Engineer: The target is a DUF2384 domain-containing protein from Rhodospirillales: MRRPIQSSAPTDAQREATVAKACLRAAEHLGLTNSQLADVIGISESSVSRMGKGAYLLTYGSKQYELALLFLRLFRGLDAILGSDDVASRSWLQSENTSLRGKPIDLILSVTGLNHVADYVDSRRARI

The starting antibody Fv, numbered sequentially along each chain, is: VH: EVKLVESGGGLVKPGGSLKLSCTASGIDLEGYHMSWVRQIPEKRLEWVASISLDGTIKYPDSVKGRFTISRDNVRNILYLQMSSLRSEDTALYYCARNRGLDYWGQGTLVTVSS VL: DIVMTQAAFSNPVTLGTSASISCRSTKSLLNTLGFPALYWYLQKPGQSPQLLIYQGSNRASGVPDRFSSSGSGTDFTLRISRVEAEDVGVYYCAQSLDGRLTFGGGTKLEIK

Computed backbone of the complex, before any changes:
Amino acid sequence: MRRPIQSSAPTDAQREATVAKACLRAAEHLGLTNSQLADVIGISESSVSRMGKGAYLLTYGSKQYELALLFLRLFRGLDAILGSDDVASRSWLQSENTSLRGKPIDLILSVTGLNHVADYVDSRRARI
Amino acid sequence: EVKLVESGGGLVKPGGSLKLSCTASGIDLEGYHMSWVRQIPEKRLEWVASISLDGTIKYPDSVKGRFTISRDNVRNILYLQMSSLRSEDTALYYCARNRGLDYWGQGTLVTVSS
Amino acid sequence: DIVMTQAAFSNPVTLGTSASISCRSTKSLLNTLGFPALYWYLQKPGQSPQLLIYQGSNRASGVPDRFSSSGSGTDFTLRISRVEAEDVGVYYCAQSLDGRLTFGGGTKLEIK
Repeated sequence: MRRPIQSSAPTDAQREATVAKACLRAAEHLGLTNSQLADVIGISESSVSRMGKGAYLLTYGSKQYELALLFLRLFRGLDAILGSDDVASRSWLQSENTSLRGKPIDLILSVTGLNHVADYVDSRRARI
Repeated sequence: EVKLVESGGGLVKPGGSLKLSCTASGIDLEGYHMSWVRQIPEKRLEWVASISLDGTIKYPDSVKGRFTISRDNVRNILYLQMSSLRSEDTALYYCARNRGLDYWGQGTLVTVSS
Repeated sequence: DIVMTQAAFSNPVTLGTSASISCRSTKSLLNTLGFPALYWYLQKPGQSPQLLIYQGSNRASGVPDRFSSSGSGTDFTLRISRVEAEDVGVYYCAQSLDGRLTFGGGTKLEIK
């Protein structure tokens, strides 16, 4: 067997670009406004707008980068269960959830809520 | 206006290989779950491959080990590499978008015959 | 290996009346977020399949409200009120609960 080509670790710039692109796509699928995405990942709405134009990236290792990873974990979990069905994903986010004691769309606007919602979806993803 | 166009079908002998392409316009394939689904005309539909947003790939047992799905995000093309083809692989092959298959191409015919 | 079962033909219907198409699965289709992972497609003669219903009961964009789907875990019904000539074709149910998509055998809608 041929020795696998060992890929180099991504640079910080590559990680930042990948996460920025992924967050914008996830927000689009989930129907988040720029204001909502800004609150979720802990940056200003103007920074979200600049990120959409390629003029802003989340610094690798920052708190905001970590919040973006949590948001992406949530999105991947929803995608695994619901597929690329944007209507179902948006409906779930916007509906009262008795186990979470609130609407996921509101809960993800805080660090504690984002973590709880992401953990909830991950636990549901693991059962499939 | 999303448009998916399949190509690369044709006649091939059993044991042969064929590579199908699905050219997309109106969307970037990188951002979507994509699938290949086949159909004997006016008969059952059968899913044969999928690639998710995160690159996770799945196949049914009927084609696992023989078919390989891939995509070229720069050229915006989805591929299905088929090998060790059998007569029961004869079908019209569609590409389709999303897990719910909300857009379908027109299909490309693969005929596996002596 | 979830098997989806449909009758090959519906009872023939008169234009303007209602038709029902049944689909059964060997396993509950409720996903862990409470949505049925059930889909309905229509394939009109000479065309590619088109999505009618996703996630159990939600109509796809552009699908008239005379199409509806009901049911629960393992038993589902597509209802077509006021059947029109353009509704002729084969209706497929499908599931994608675990990402392994399986289709029913299709039900051909017949007009009297």

All structures and binding outcomes here are computed predictions, not laboratory measurements.

What happens with VH E30Y, in CDR-H1?

Analyst: Predicted affinity falls. VH E30 forms salt bridges with target K21 and R25 and lies against R25, while the tyrosine variant cannot be placed reliably. Losing a negative charge beside this basic stretch of helix is the likely cost. The starting design remains the template.

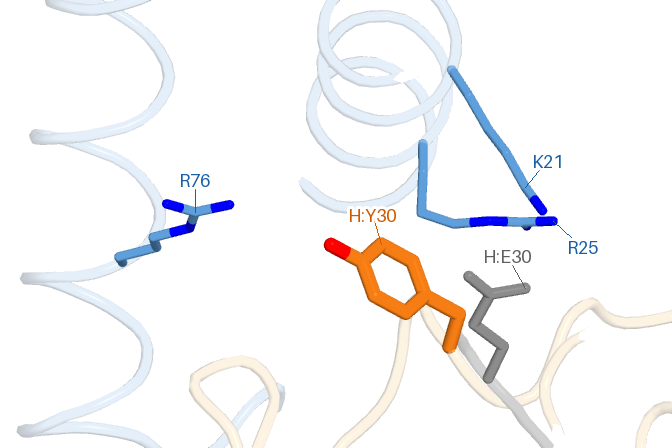
VH E30Y near target K21, R25 and R76, with the old side chain gray, the new one orange and target residues blue. These views use one predicted model apiece and draw its polar contacts as dashes; the discussion ignores those that don't recur across predictions.

Engineer: What about VH L53N, in CDR-H2?

Analyst: It underperforms in silico. The leucine rests against target F75, and the asparagine's position is uncertain. A polar amide is probably a poorer partner for that aromatic ring, so the template keeps leucine.

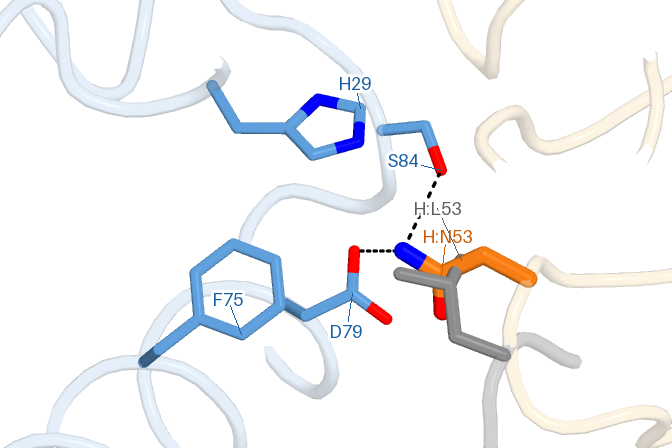
VH L53N with target H29, F75, D79 and S84.

Engineer: How does VL L33W, in CDR-L1, fare?

Analyst: It is predicted to impair binding severely and is dropped. VL L33 nestles among target I81, L82, W92 and R124. No dependable arrangement emerges for tryptophan, which suggests that this largely hydrophobic site lacks room for a bulky ring.

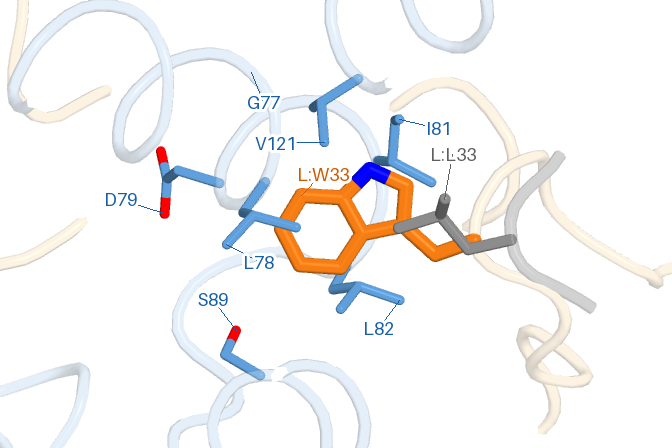
VL L33W laid onto the template's pose, near target L78, I81, L82 and V121.

Engineer: And VH D54A in CDR-H2 together with VL L33Y?

Analyst: Predicted affinity falls sharply. In the template, VH D54 lies against target R76 and VL L33 occupies the hydrophobic site, but neither new residue can be located with confidence. Another aromatic at VL 33 may cause the same crowding, though the alanine could share the blame. Neither is kept.

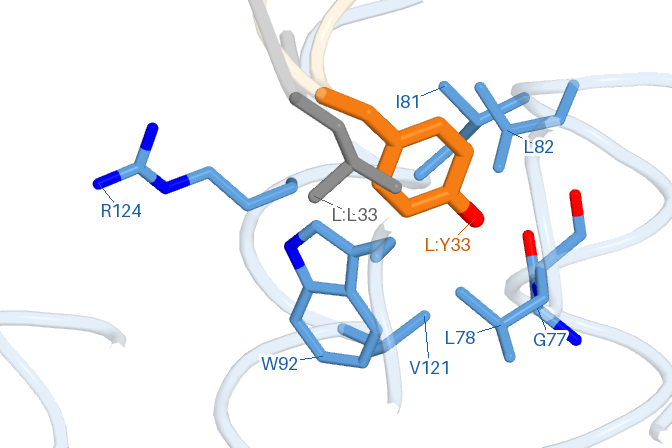
VL L33Y laid onto the template's pose, near target I81, L82, W92 and R124.

Engineer: What does VH R99I do in CDR-H3?

Analyst: It is expected to hurt, so arginine stays. VH R99 hydrogen-bonds to the backbone of target A80 and touches G83, whereas isoleucine keeps only the G83 contact. VL Y54 also loses contact with target D85, and VL Q55 its hydrogen bond to the target L82 backbone. A wholly nonpolar side chain seems ill suited to the exposed backbone at this helix end.

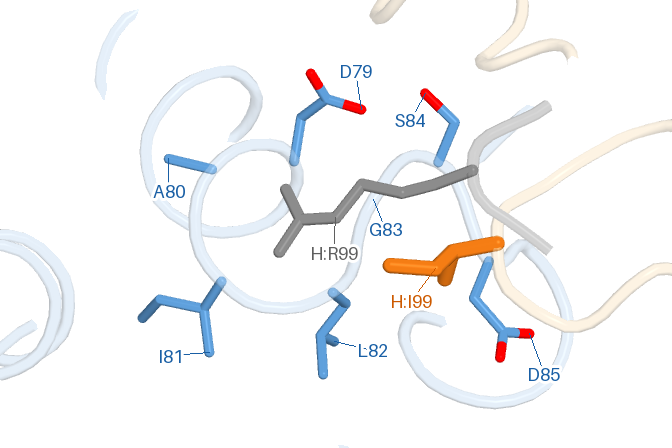
VH R99I beside the target segment from D79 to D85.

Engineer: Suppose VH R99Q is paired with VH H33W, in CDR-H1?

Analyst: Predicted affinity is about the same, and the template stands. VH H33 only grazes target S84, while tryptophan leans on G83. Glutamine gives up the bond to target A80 but hydrogen-bonds to the G83 backbone through both its side chain and main chain. VL Q55 loses its bond to target L82. Gains and losses may cancel, but the replacements cannot be judged separately.

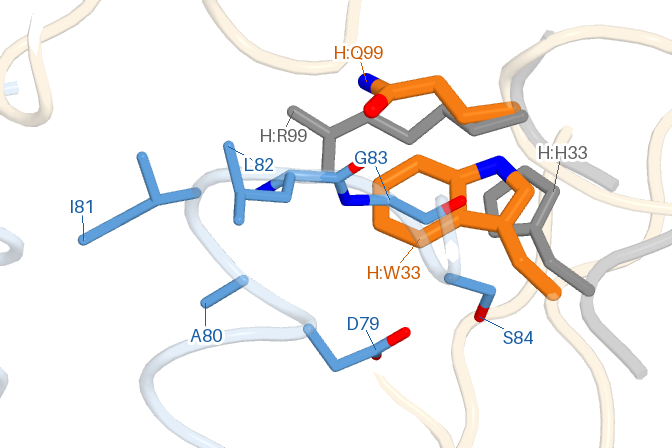
VH R99Q and H33W beside target D79 through S84.

Engineer: What comes of VH G31F, in CDR-H1?

Analyst: Predicted affinity rises, and this variant becomes the template. Glycine offers only a backbone hydrogen bond to target H29. Phenylalanine keeps it and settles against target K21, A22 and R25, probably helping by covering the alanine and the hydrocarbon stems of the basic side chains. Elsewhere, VH H33 now meets target G83, and the backbones of VH L53 and R99 gain hydrogen bonds to target D79 and G83, respectively. The bond from VL Q55 to target L82 disappears, so it appears dispensable.

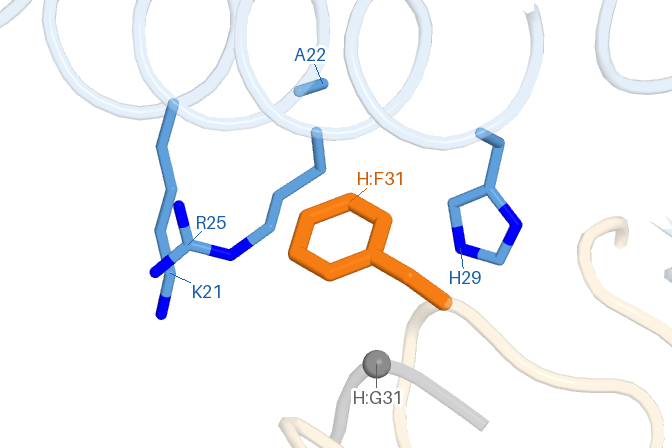
VH G31F with target K21, A22, R25 and H29.

Engineer: How about VL N31D, in CDR-L1?

Analyst: It is expected to reduce affinity greatly and is not adopted. Both residues sit against target I81, so the contacts do not explain the drop. One possibility is that partly burying a charge beside a hydrophobic residue costs much more than burying a neutral amide.

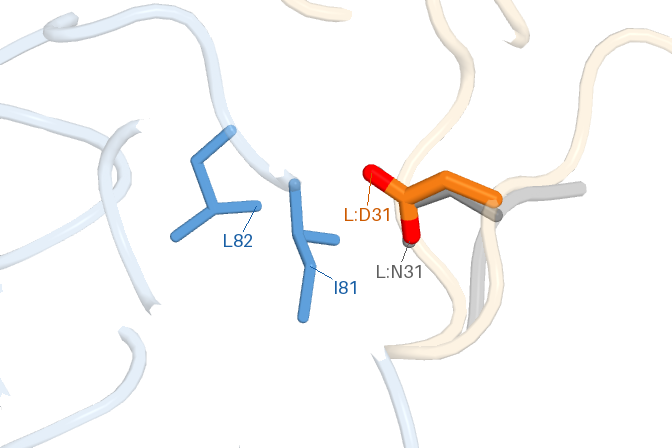
VL N31D beside target I81 and L82.

Engineer: What about VH D54Y with VL Y39F, in CDR-L1?

Analyst: The pair underperforms badly in silico, and both are discarded. In the current template, VH D54 forms a salt bridge with target R125, while VL Y39 has no consistent target contact. The variant's binding geometry is unresolved. Losing the salt bridge is a plausible cause, but removing the VL hydroxyl could matter indirectly.

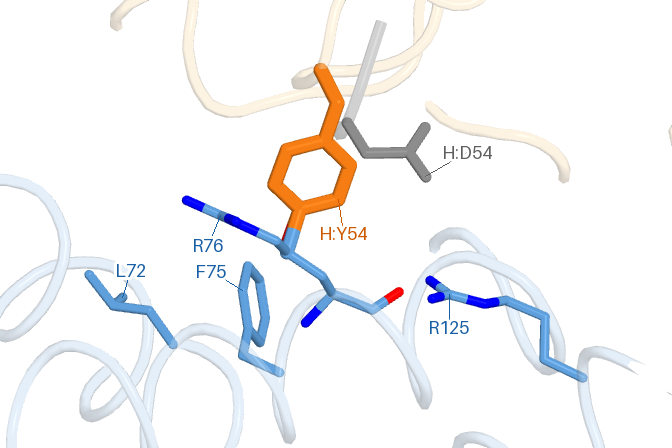
VH D54Y with target L72, F75, R76 and R125.

Engineer: And VH L53I combined with VH N98K, in CDR-H3?

Analyst: This variant outperforms the template in silico, so both replacements carry forward. Like leucine, isoleucine contacts target F75 and D79 and hydrogen-bonds to D79 through its backbone. Lysine stays against target S84 but loses the asparagine's hydrogen bond to that residue's backbone. The contacts offer no clear reason for the gain, and neither replacement can be credited alone.

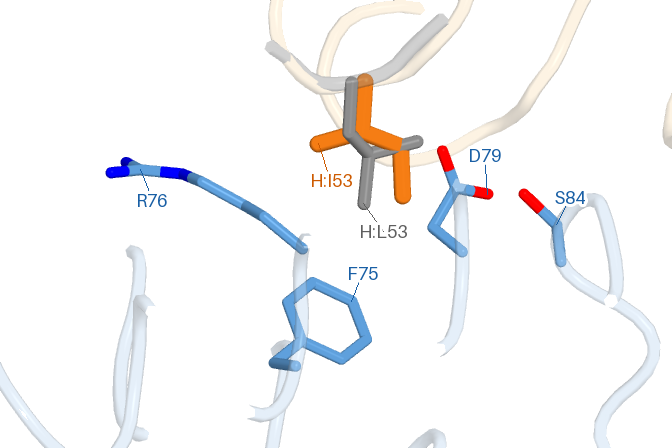
VH L53I with target F75, R76, D79 and S84.

Engineer: What happens with VH Y32D in CDR-H1 plus VL T32S in CDR-L1?

Analyst: Together they are predicted to impair binding, leaving the template unchanged. VH Y32 rests against target H29, whereas aspartate only brushes H29 and S84. The VL serine preserves threonine's hydrogen bonds and packing with target R124. The lost aromatic contact looks the likelier cause, despite a new hydrogen bond from VH K98 to the target S84 backbone.

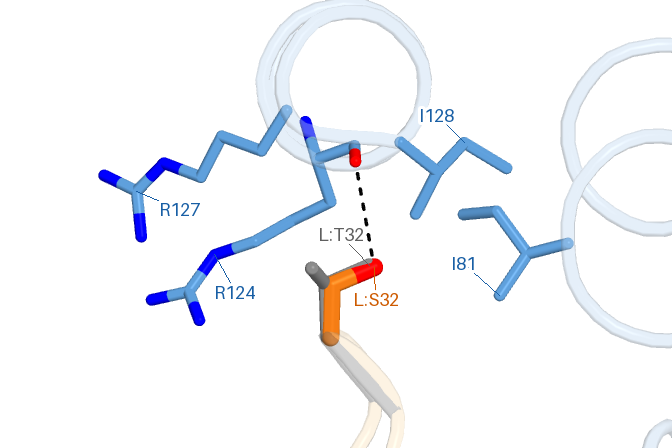
VL T32S with target I81, R124, R127 and I128.

Engineer: What does VL T32S do alone?

Analyst: Predicted affinity holds steady, and threonine stays. Either residue makes the same contacts with target R124, so the methyl group seems unimportant. That points to VH Y32D as the harmful part of the previous variant.

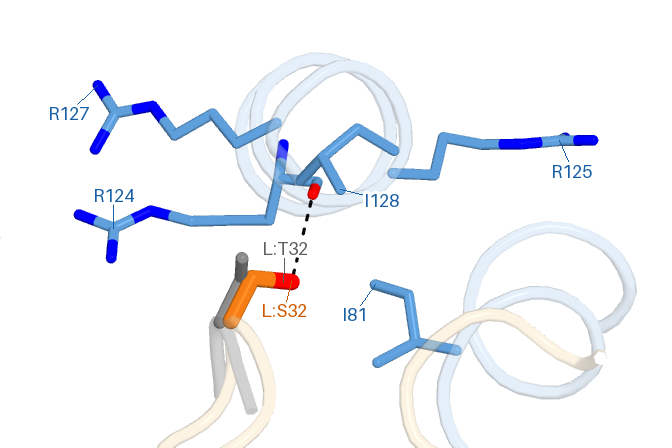
VL T32S with target I81, R124, R125, R127 and I128.

Engineer: And if VH Y32D comes with VH R99T?

Analyst: That combination is expected to reduce affinity and is set aside. Aspartate again scarcely reaches target H29. Threonine loses arginine's hydrogen bonds to the backbones of target A80 and I81, though it touches and hydrogen-bonds to G83. VH K98 again gains its bond to target S84. Either replacement could contribute, but the missing tyrosine is already suspect.

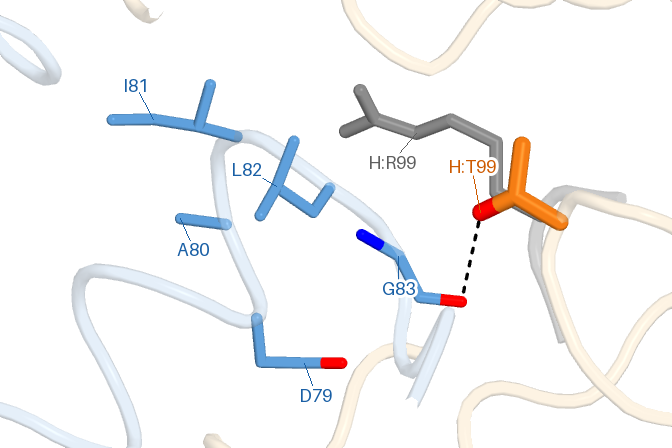
VH R99T beside target D79 through G83.

Engineer: How does VH K58Y, in CDR-H2, compare?

Analyst: It roughly matches the template in silico and is not taken up. Neither lysine nor tyrosine engages the target consistently, which probably explains why the chemistry makes little difference.

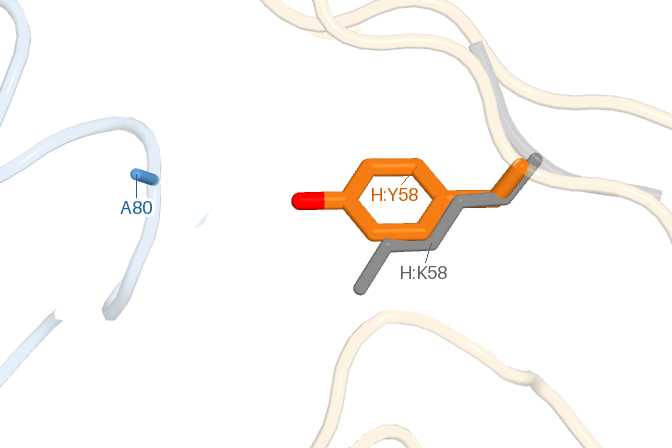
VH K58Y with target A80.

Engineer: What about VH R99T with VL L30V, in CDR-L1?

Analyst: Predicted binding is essentially unchanged, so the template stays. Threonine retains the packing and main-chain hydrogen bond with target G83 but loses the bonds to A80 and I81. Neither residue at VL 30 makes lasting target contact. VH T56 gains a hydrogen bond to target R125 and VL D98 meets target I128, perhaps compensating. Arginine thus seems replaceable in this setting, which further implicates VH Y32D in the earlier pairing.

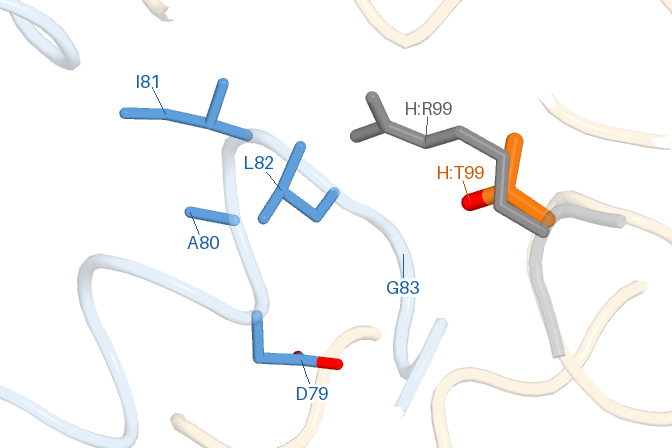
VH R99T with target D79, A80, I81, L82 and G83.

Engineer: Which design comes out best overall?

Analyst: The one carrying VH G31F, L53I and N98K. It far outperforms the starting design in silico, with moderate confidence in its modelled interface.

Its sequence is: VH: EVKLVESGGGLVKPGGSLKLSCTASGIDLEFYHMSWVRQIPEKRLEWVASISIDGTIKYPDSVKGRFTISRDNVRNILYLQMSSLRSEDTALYYCARKRGLDYWGQGTLVTVSS VL: DIVMTQAAFSNPVTLGTSASISCRSTKSLLNTLGFPALYWYLQKPGQSPQLLIYQGSNRASGVPDRFSSSGSGTDFTLRISRVEAEDVGVYYCAQSLDGRLTFGGGTKLEIK

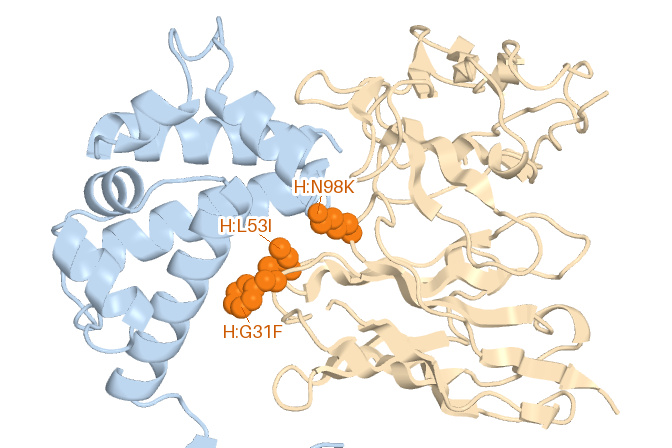
The final complex, with the target pale blue, the binder pale orange and the side chains of VH G31F, L53I and N98K as orange spheres.

Engineer: So what does this target want from a binder?

Analyst: Along the target helix from K21 to H29, the predictions favor aromatic side chains at VH 31 and 32, with an acid nearby. VH E30 pairs with target K21 and R25 at the start, and VH D28 does so in the final design. They also favor an aliphatic residue at VH 53 against target F75, and probably aspartate at VH 54 for target R125, although no variant isolates that position.

Around target A80 to S84, a polar residue at VH 99 appears preferable: arginine, or glutamine or threonine in the pairings seen. Lysine at VH 98 is favored together with isoleucine at VH 53. The hydrophobic patch of target I81, L82 and W92 is covered by VL L33 and F35, while either threonine or serine at VL 32 serves target R124. VL Y54 and Q55 add contacts around target D85, though their preferences are untested.

The predictions argue most strongly against bulky aromatics at VL 33 and aspartate at VL 31. They also disfavor tyrosine at VH 30, aspartate at VH 32, asparagine at VH 53 and isoleucine at VH 99.